The binder covered a surface of strands and loops on the target, a cyanophage baseplate Pam3 plug gp18 domain-containing protein from Alcaligenaceae. This surface combined a hydrophobic patch with a largely basic rim.

Target sequence: MRQIPLSLDPNQSLGVVLGGQNCKIRLAQRSTGLYLDLFVNDAPVVQSVLCRDRVKIVRGEHLGFVGELVFIDRFGRLDPDYSGLTGRFALVYIEAHEL

Starting minibinder, 86 residues: SRRLILRAIDEAERALERYYDGEGVEEEEVDLLFIKALVHFNEEREDPHLRRLGEEFGELSRAFKRGGTKEDVLRTLRRIKREAEQ

Predicted structure:
């Protein structure tokens, strides 16, 4: 299980290796919340998923990704937004065997 | 599942004991184990008993981050574990 480092940018894209998988994560802040895209080996797995506190983003059932992503509010129960991405709101990768 | 909740709480308990005893466990490692438990609690949020215990475990996580003592943190964790077994 691992925290994915983020920036305070309302629109950001990062490459990261998760469980041996070459992933790209895109985050986009909209007026309705923070949205996530996940690509594995340049193929989309999920797109425009609204991030909610403690709610699994991929849900483990989707073909093409092993494991899970989740945002958590470290200090409360708020859904994430870009202004707290370096402290309050953590993006966490959970290994498949921990699910 | 309740099984995954209880396993995650056990992992957090062992890490907390080592953290407080200075046995090479860092605060960040304990914090990640709290996070795992909270995710498992949230998957059981339709059960009012487990939902309530998940909220209490979230409060415990915050108390730990604010510098709660070994005695207070472990006592609360063990109570939540016992209630989650019921």
């Amino acid at each position: 299980m691992r925290q994915i480092p983020l920036s305070l940018d309302p629109n950001q894209s990062l490459g990261v290796v998760l469980g041996g998988q070459n992933c790209k994560i895109r985050l986009a802040q909209r007026s309705t919340g923070l949205y996530l895209d996940l690509f594995v080996n340049d193929a989309p797995v999920v797109q425009s998923v609204l991030c909610r506190d403690r709610v699994k983003i991929v849900r483990g059932e989707h073909l093409g990704f092993v494991g899970e992503l989740v945002f958590i509010d470290r200090f409360g129960r708020l859904d994430p937004d870009y202004s707290g991405l370096t402290g309050r709101f953590a993006l966490v990768y959970i290994e498949a065997h921990e699910l | 599942s309740r099984r995954l909740i209880l396993r995650a709480i056990d992992e957090a308990e062992r890490a907390l004991e080592r953290y407080y005893d200075g046995e090479g466990v860092e605060e960040e490692e304990v914090d990640l184990l709290f996070i795992k438990a909270l995710v498992h609690f949230n998957e059981e949020r339709e059960d009012p008993h487990l939902r309530r215990l998940g909220e209490e475990f979230g409060e415990l996580s915050r108390a730990f981050k604010r510098g709660g003592t070994k005695e207070d943190v472990l006592r609360t964790l063990r109570r939540i574990k016992r209630e989650a077994e019921q």

Helix 2 of the binder laid I35, L38 and V39 across target V70, I72, V92 and I94, while its polar side chains met target R54, K56, R74 and E98. Helix 3 rested against the target loop from R74 to R77. All structures and outcomes here were computed, and judgments of binding describe the predicted interface without support from experiment. Each design was compared with the working design, the best obtained up to that point.

## Design 1: E43D and T76S

Together, E43D and T76S were predicted to stabilize the complex, and both entered the working design. On helix 2, the shorter D43 kept the salt bridge to target K56 but no longer lay against it. Binder residue 76, on helix 4, had no lasting target contact in either form. Contacts elsewhere were both made and broken, leaving the gain without a clear explanation.

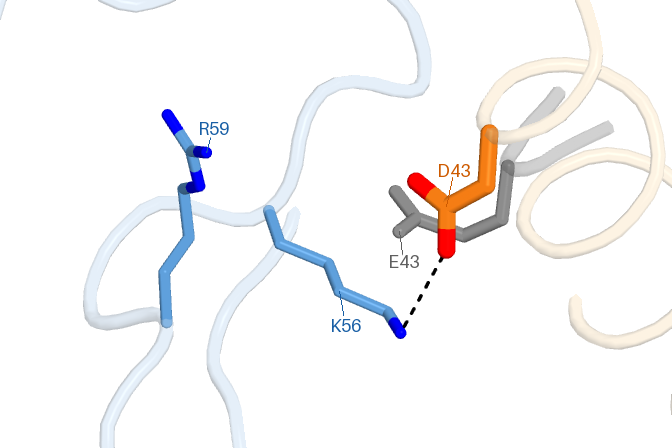
E43D is shown near target K56 and R59, with the old side chain gray, the new one orange and target residues blue. Dashes in these pictures mark polar contacts in a single prediction; some don't hold up in repeat predictions, and the text doesn't count them.

## Design 2: D31P and L32F

D31P with L32F gave a large predicted loss. Binder residue 31 lost its salt bridge to target R74, and the binder adopted another pose, with residue 32 moving from target M1 and V92 to R54, K56 and V70. Proline may have distorted helix 2, or phenylalanine may have been too bulky.

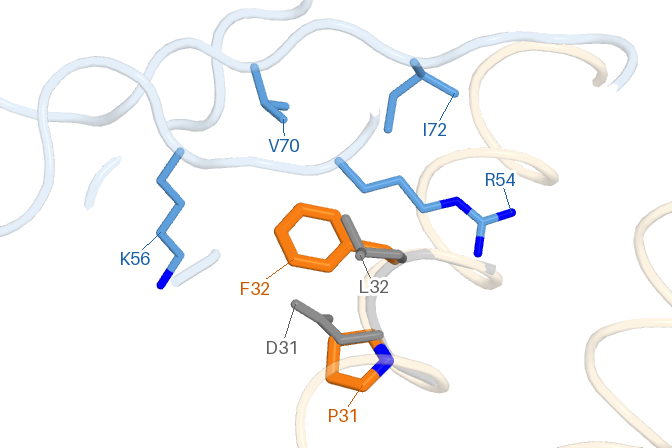
L32F and D31P appear with target R54, K56, V70 and I72, the old binder overlaid on the new pose.

## Design 3: N42D and R62Q

The changes N42D and R62Q were predicted to impair binding severely. Binder D42 still touched target R54 but lost the hydrogen bond to its backbone, while Q62 on helix 3 gained one to the backbone of target R74. Asparagine's amide can donate a hydrogen bond and aspartate's carboxylate cannot, which may explain the loss.

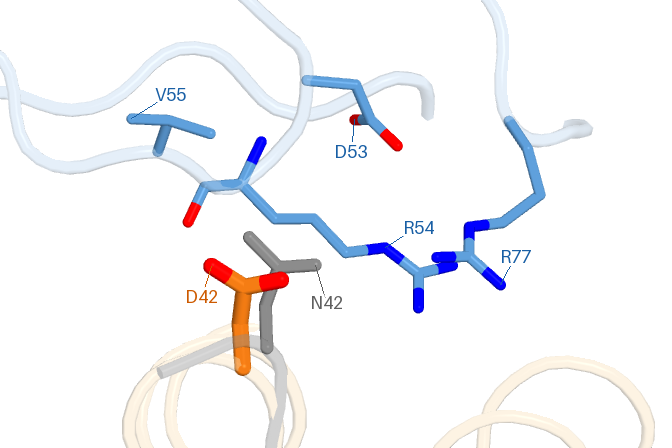
N42D is shown beside target D53, R54, V55 and R77.

## Design 4: D43E and G58Y

Combining D43E with G58Y was predicted to destabilize the complex greatly. Binder residue 43 switched its salt bridge from target K56 to R59. On helix 3, where glycine had made no lasting contact, Y58 pressed against target R54, G76 and R77 and hydrogen-bonded to the backbone of F75 and G76. Binder L38 lost its contact with R54, so the ring may have crowded an existing fit.

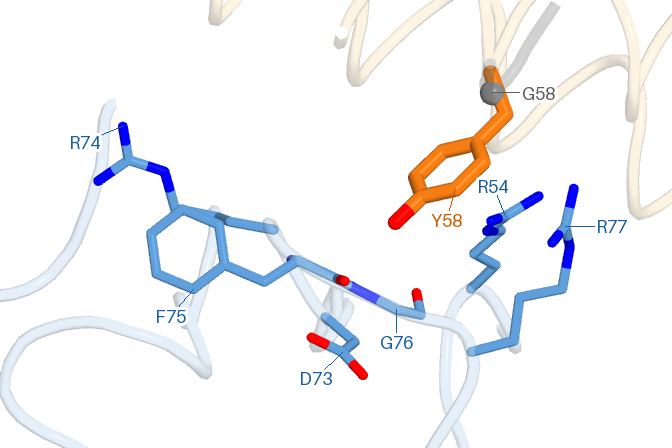
G58Y is drawn with target R54 and the stretch from D73 to R77.

## Design 5: N42D and K81R

N42D paired with K81R produced a large predicted loss. Binder residue 81, on helix 4, engaged the target neither before nor after, whereas D42 again lacked the hydrogen bond to the backbone of target R54. This made N42D the likelier cause.

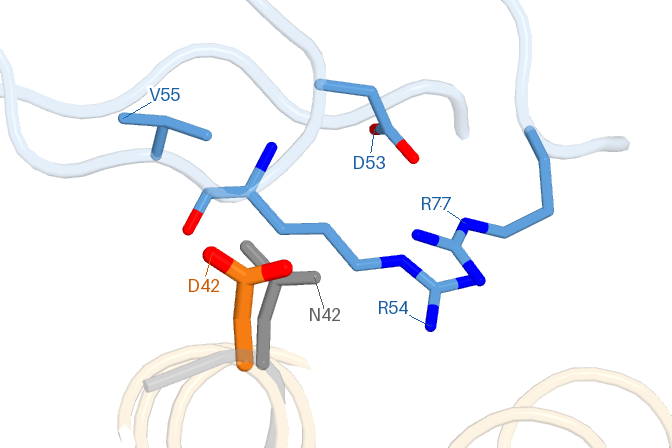
Target D53, R54, V55 and R77 are drawn around N42D.

## Design 6: L38F and N42D

L38F and N42D were predicted to impair binding greatly. Binder L38 had rested on target R54 and I72, and N42 had bonded to the R54 backbone. The new complex could not be modelled reliably, so its contacts offered no explanation.

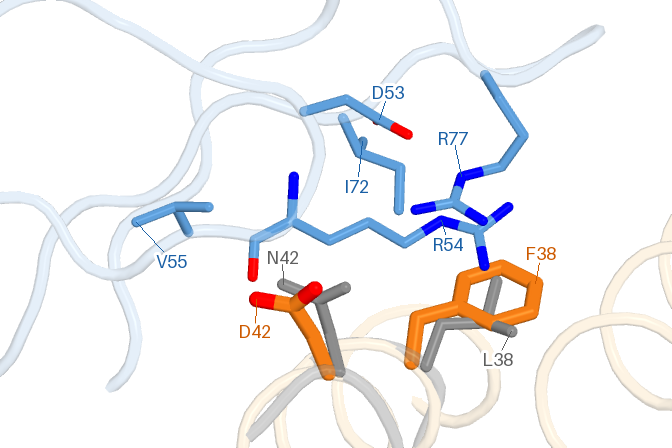
N42D and L38F appear with target D53, R54, V55, I72 and R77, the variant overlaid on the earlier pose.

## Design 7: K36W and E55D

For K36W with E55D, the predicted loss was large. Binder K36 had contacted target M1 and the backbone of E98, and E55 had formed a salt bridge with target R77. No dependable pose emerged, leaving tryptophan's bulk and aspartate's shorter reach as conjectures.

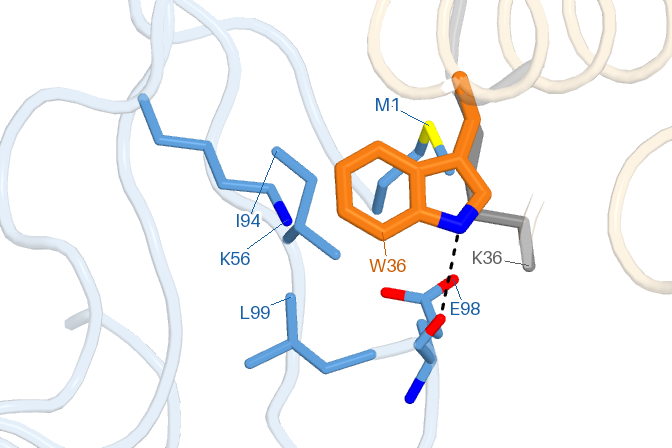
K36W is shown with target M1, K56, I94, E98 and L99.

## Design 8: K36H and N42E

K36H and N42E were predicted to destabilize the complex severely. Binder H36 preserved the contacts with target M1 and E98. E42 gained a salt bridge to target R77 but gave up the bond to the R54 backbone, suggesting that charge pairing could not replace this hydrogen bond.

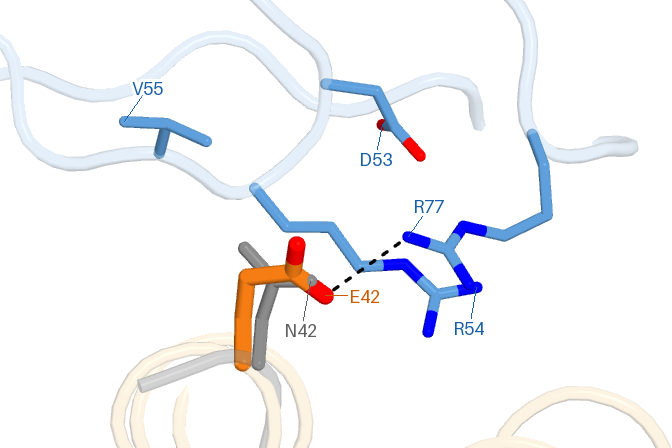
N42E appears beside target D53, R54, V55 and R77.

## Design 9: L32V and R62L

Introducing L32V and R62L brought a large predicted loss. Binder L32 had lain against target M1 and V92, and R62 against target F75. Valine is shorter than leucine and less suited to a helix, but the new placement was too uncertain to implicate either change.

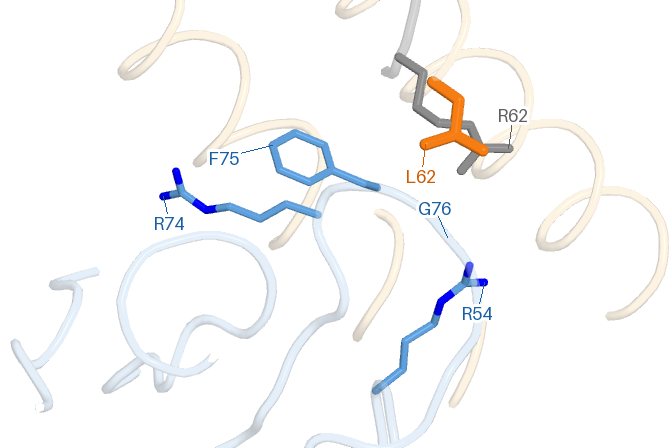
R62L is drawn with target R54, R74, F75 and G76.

## Design 10: R7E and E46G

R7E with E46G was predicted to impair binding. On helix 1, R7 had hydrogen-bonded to the backbone of target L99, whereas E7 found no stable partner, plausibly because its side chain could not act as a donor. Binder loop residue 46 had no lasting contact in either form, although glycine may have loosened the loop.

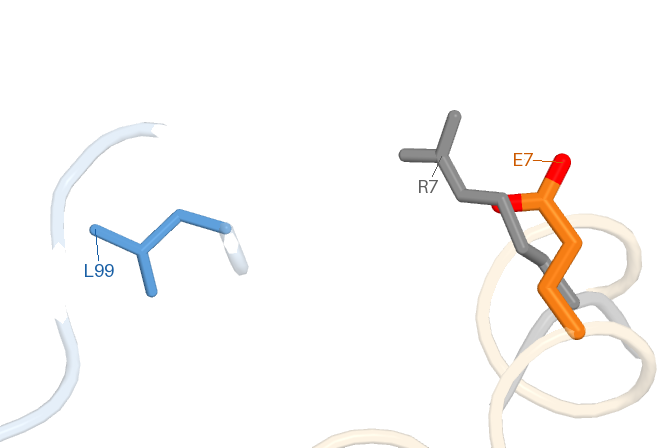
R7E is shown with target L99.

## Design 11: L33P and L38I

L33P and L38I led to a large predicted loss. Binder residue 33 lost a faint contact with target M1, and I38 only grazed target R54, I72 and R74, where leucine had sat firmly on the first two. Proline within helix 2 and altered branching at residue 38 could each have disturbed the fit.

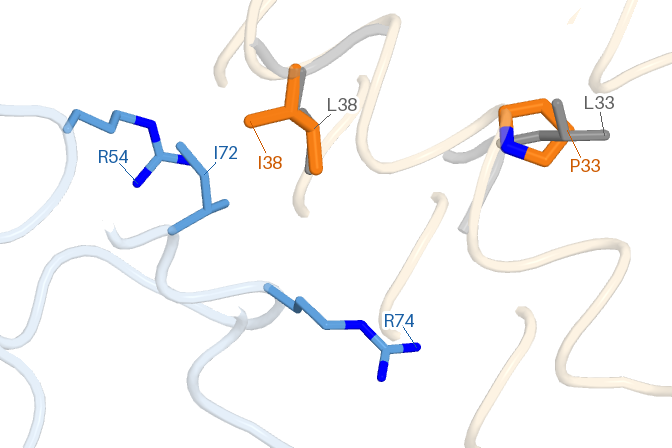
L38I and L33P appear with target R54, I72 and R74, the old binder overlaid on the new pose.

## Design 12: D31E and R62Q

D31E and R62Q were predicted to improve binding, and both joined the working design. The longer binder E31 retained the salt bridge to target R74. Q62 stayed against target F75, bonded to the R74 backbone and removed a positive charge near target R54. Better reach or reduced repulsion could have contributed. The result also pointed to N42D as the problem in design 3.

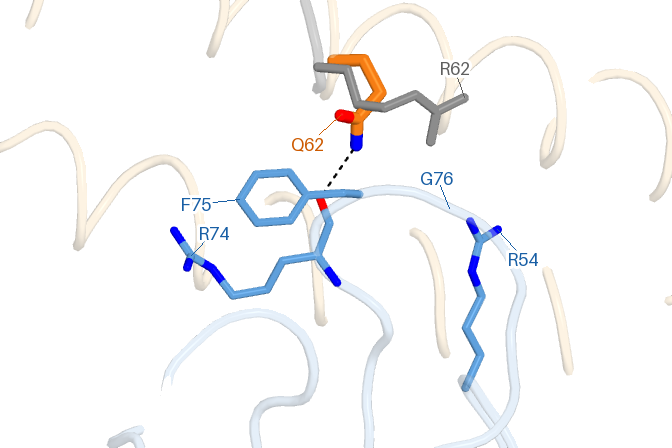
R62Q is shown among target R54, R74, F75 and G76.

## Design 13: K36L and G58S

K36L combined with G58S was predicted to destabilize the complex. Binder L36 remained on target M1 and traded the bond to the E98 backbone for contact with I94. S58 added a hydrogen bond to target R54. These contacts alone did not account for the loss.

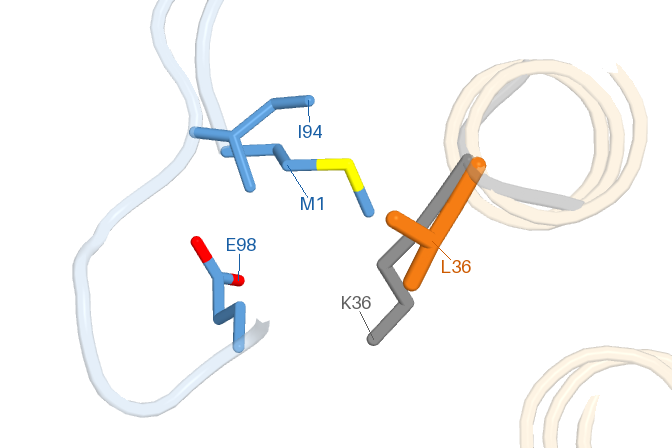
K36L appears with target M1, I94 and E98.

## Design 14: E46D and Q62R

E46D and Q62R left predicted binding essentially unchanged and were not retained. Binder residue 46 still had no lasting contact, while R62 lost the bond to the target R74 backbone and again approached R54. Tolerance of this reversal suggested that D31E mattered more in design 12, although it was never tested alone.

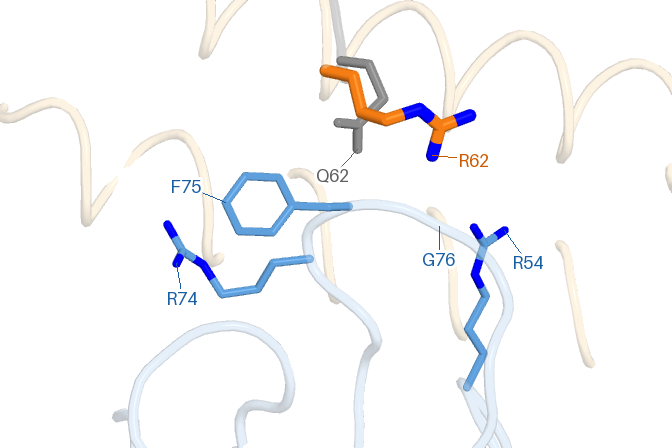
Q62R is drawn beside target R54, R74, F75 and G76.

## Design 15: K36L and K65I

K36L combined with K65I gave a predicted gain, and both were carried forward. Binder L36 again lay against target M1 and I94. On helix 3, I65 settled against target R74 and F75, removing a positive charge near R74. Binder residues 36, 62 and 65 lost hydrogen bonds to the target backbone, so nonpolar contact and reduced repulsion apparently compensated. Comparison with design 13 implied that G58S was harmful, K65I helpful, or both.

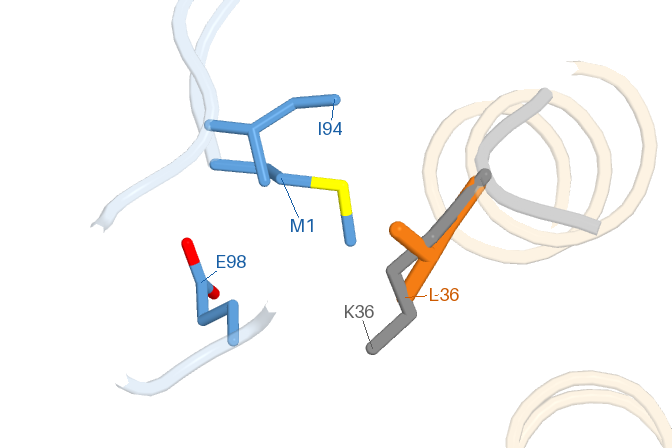
Target M1, I94 and E98 are drawn around K36L.

## Design 16: L38P and E55R

L38P and E55R were predicted to impair binding greatly. Binder P38 kept contact with target R54 but lost I72, and L32, L33 and N42 also lost contacts, consistent with a distorted helix 2. Binder residue 55 only brushed target R77 before and after, though arginine may have added repulsion.

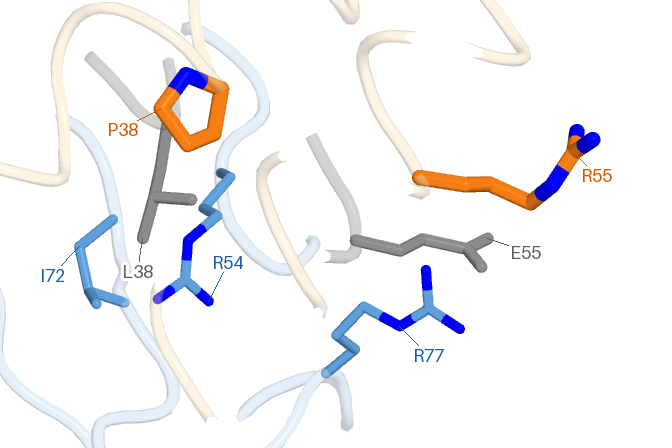
L38P and E55R are shown with target R54, I72 and R77.

## The resulting interface

Design 15 was the best overall. It carried D31E, K36L, E43D, R62Q, K65I and T76S, which together gave a large predicted gain over the start.

Final sequence: SRRLILRAIDEAERALERYYDGEGVEEEEVELLFILALVHFNDEREDPHLRRLGEEFGELSQAFIRGGTKEDVLRSLRRIKREAEQ

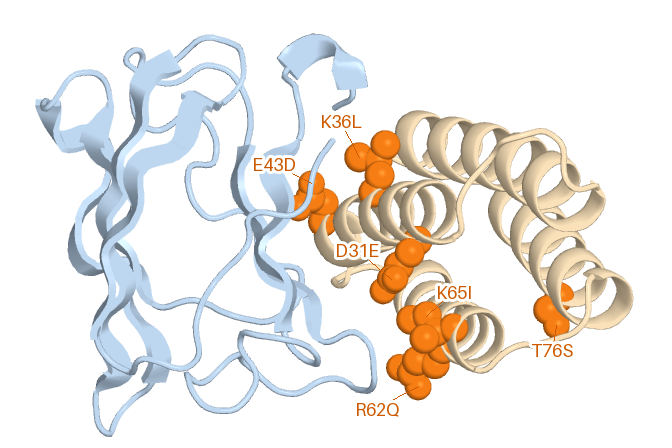
The whole final complex is shown with the target pale blue, the binder pale orange and side chains differing from the start as orange spheres.

The predictions favored an intact helix 2 with aliphatic side chains at binder positions 32, 35, 36, 38 and 39, covering target M1 and the hydrophobic strands. Around this core, they favored acidic E31 and D43 opposite target R74 and K56, the amide of N42 at the target R54 backbone, and R7 donating hydrogen bonds to the target's C-terminal backbone. On helix 3, the preferred design placed nonpolar I65 against target R74 and F75, while position 62 tolerated glutamine or arginine.

Because changes came in pairs, individual preferences remained inferences. The most consistent warning was against an acid at binder position 42, despite the basic surroundings. Predicted losses also argued for avoiding proline in helix 2, replacements for L32 or L38, an acid at position 7, and serine or tyrosine in place of G58.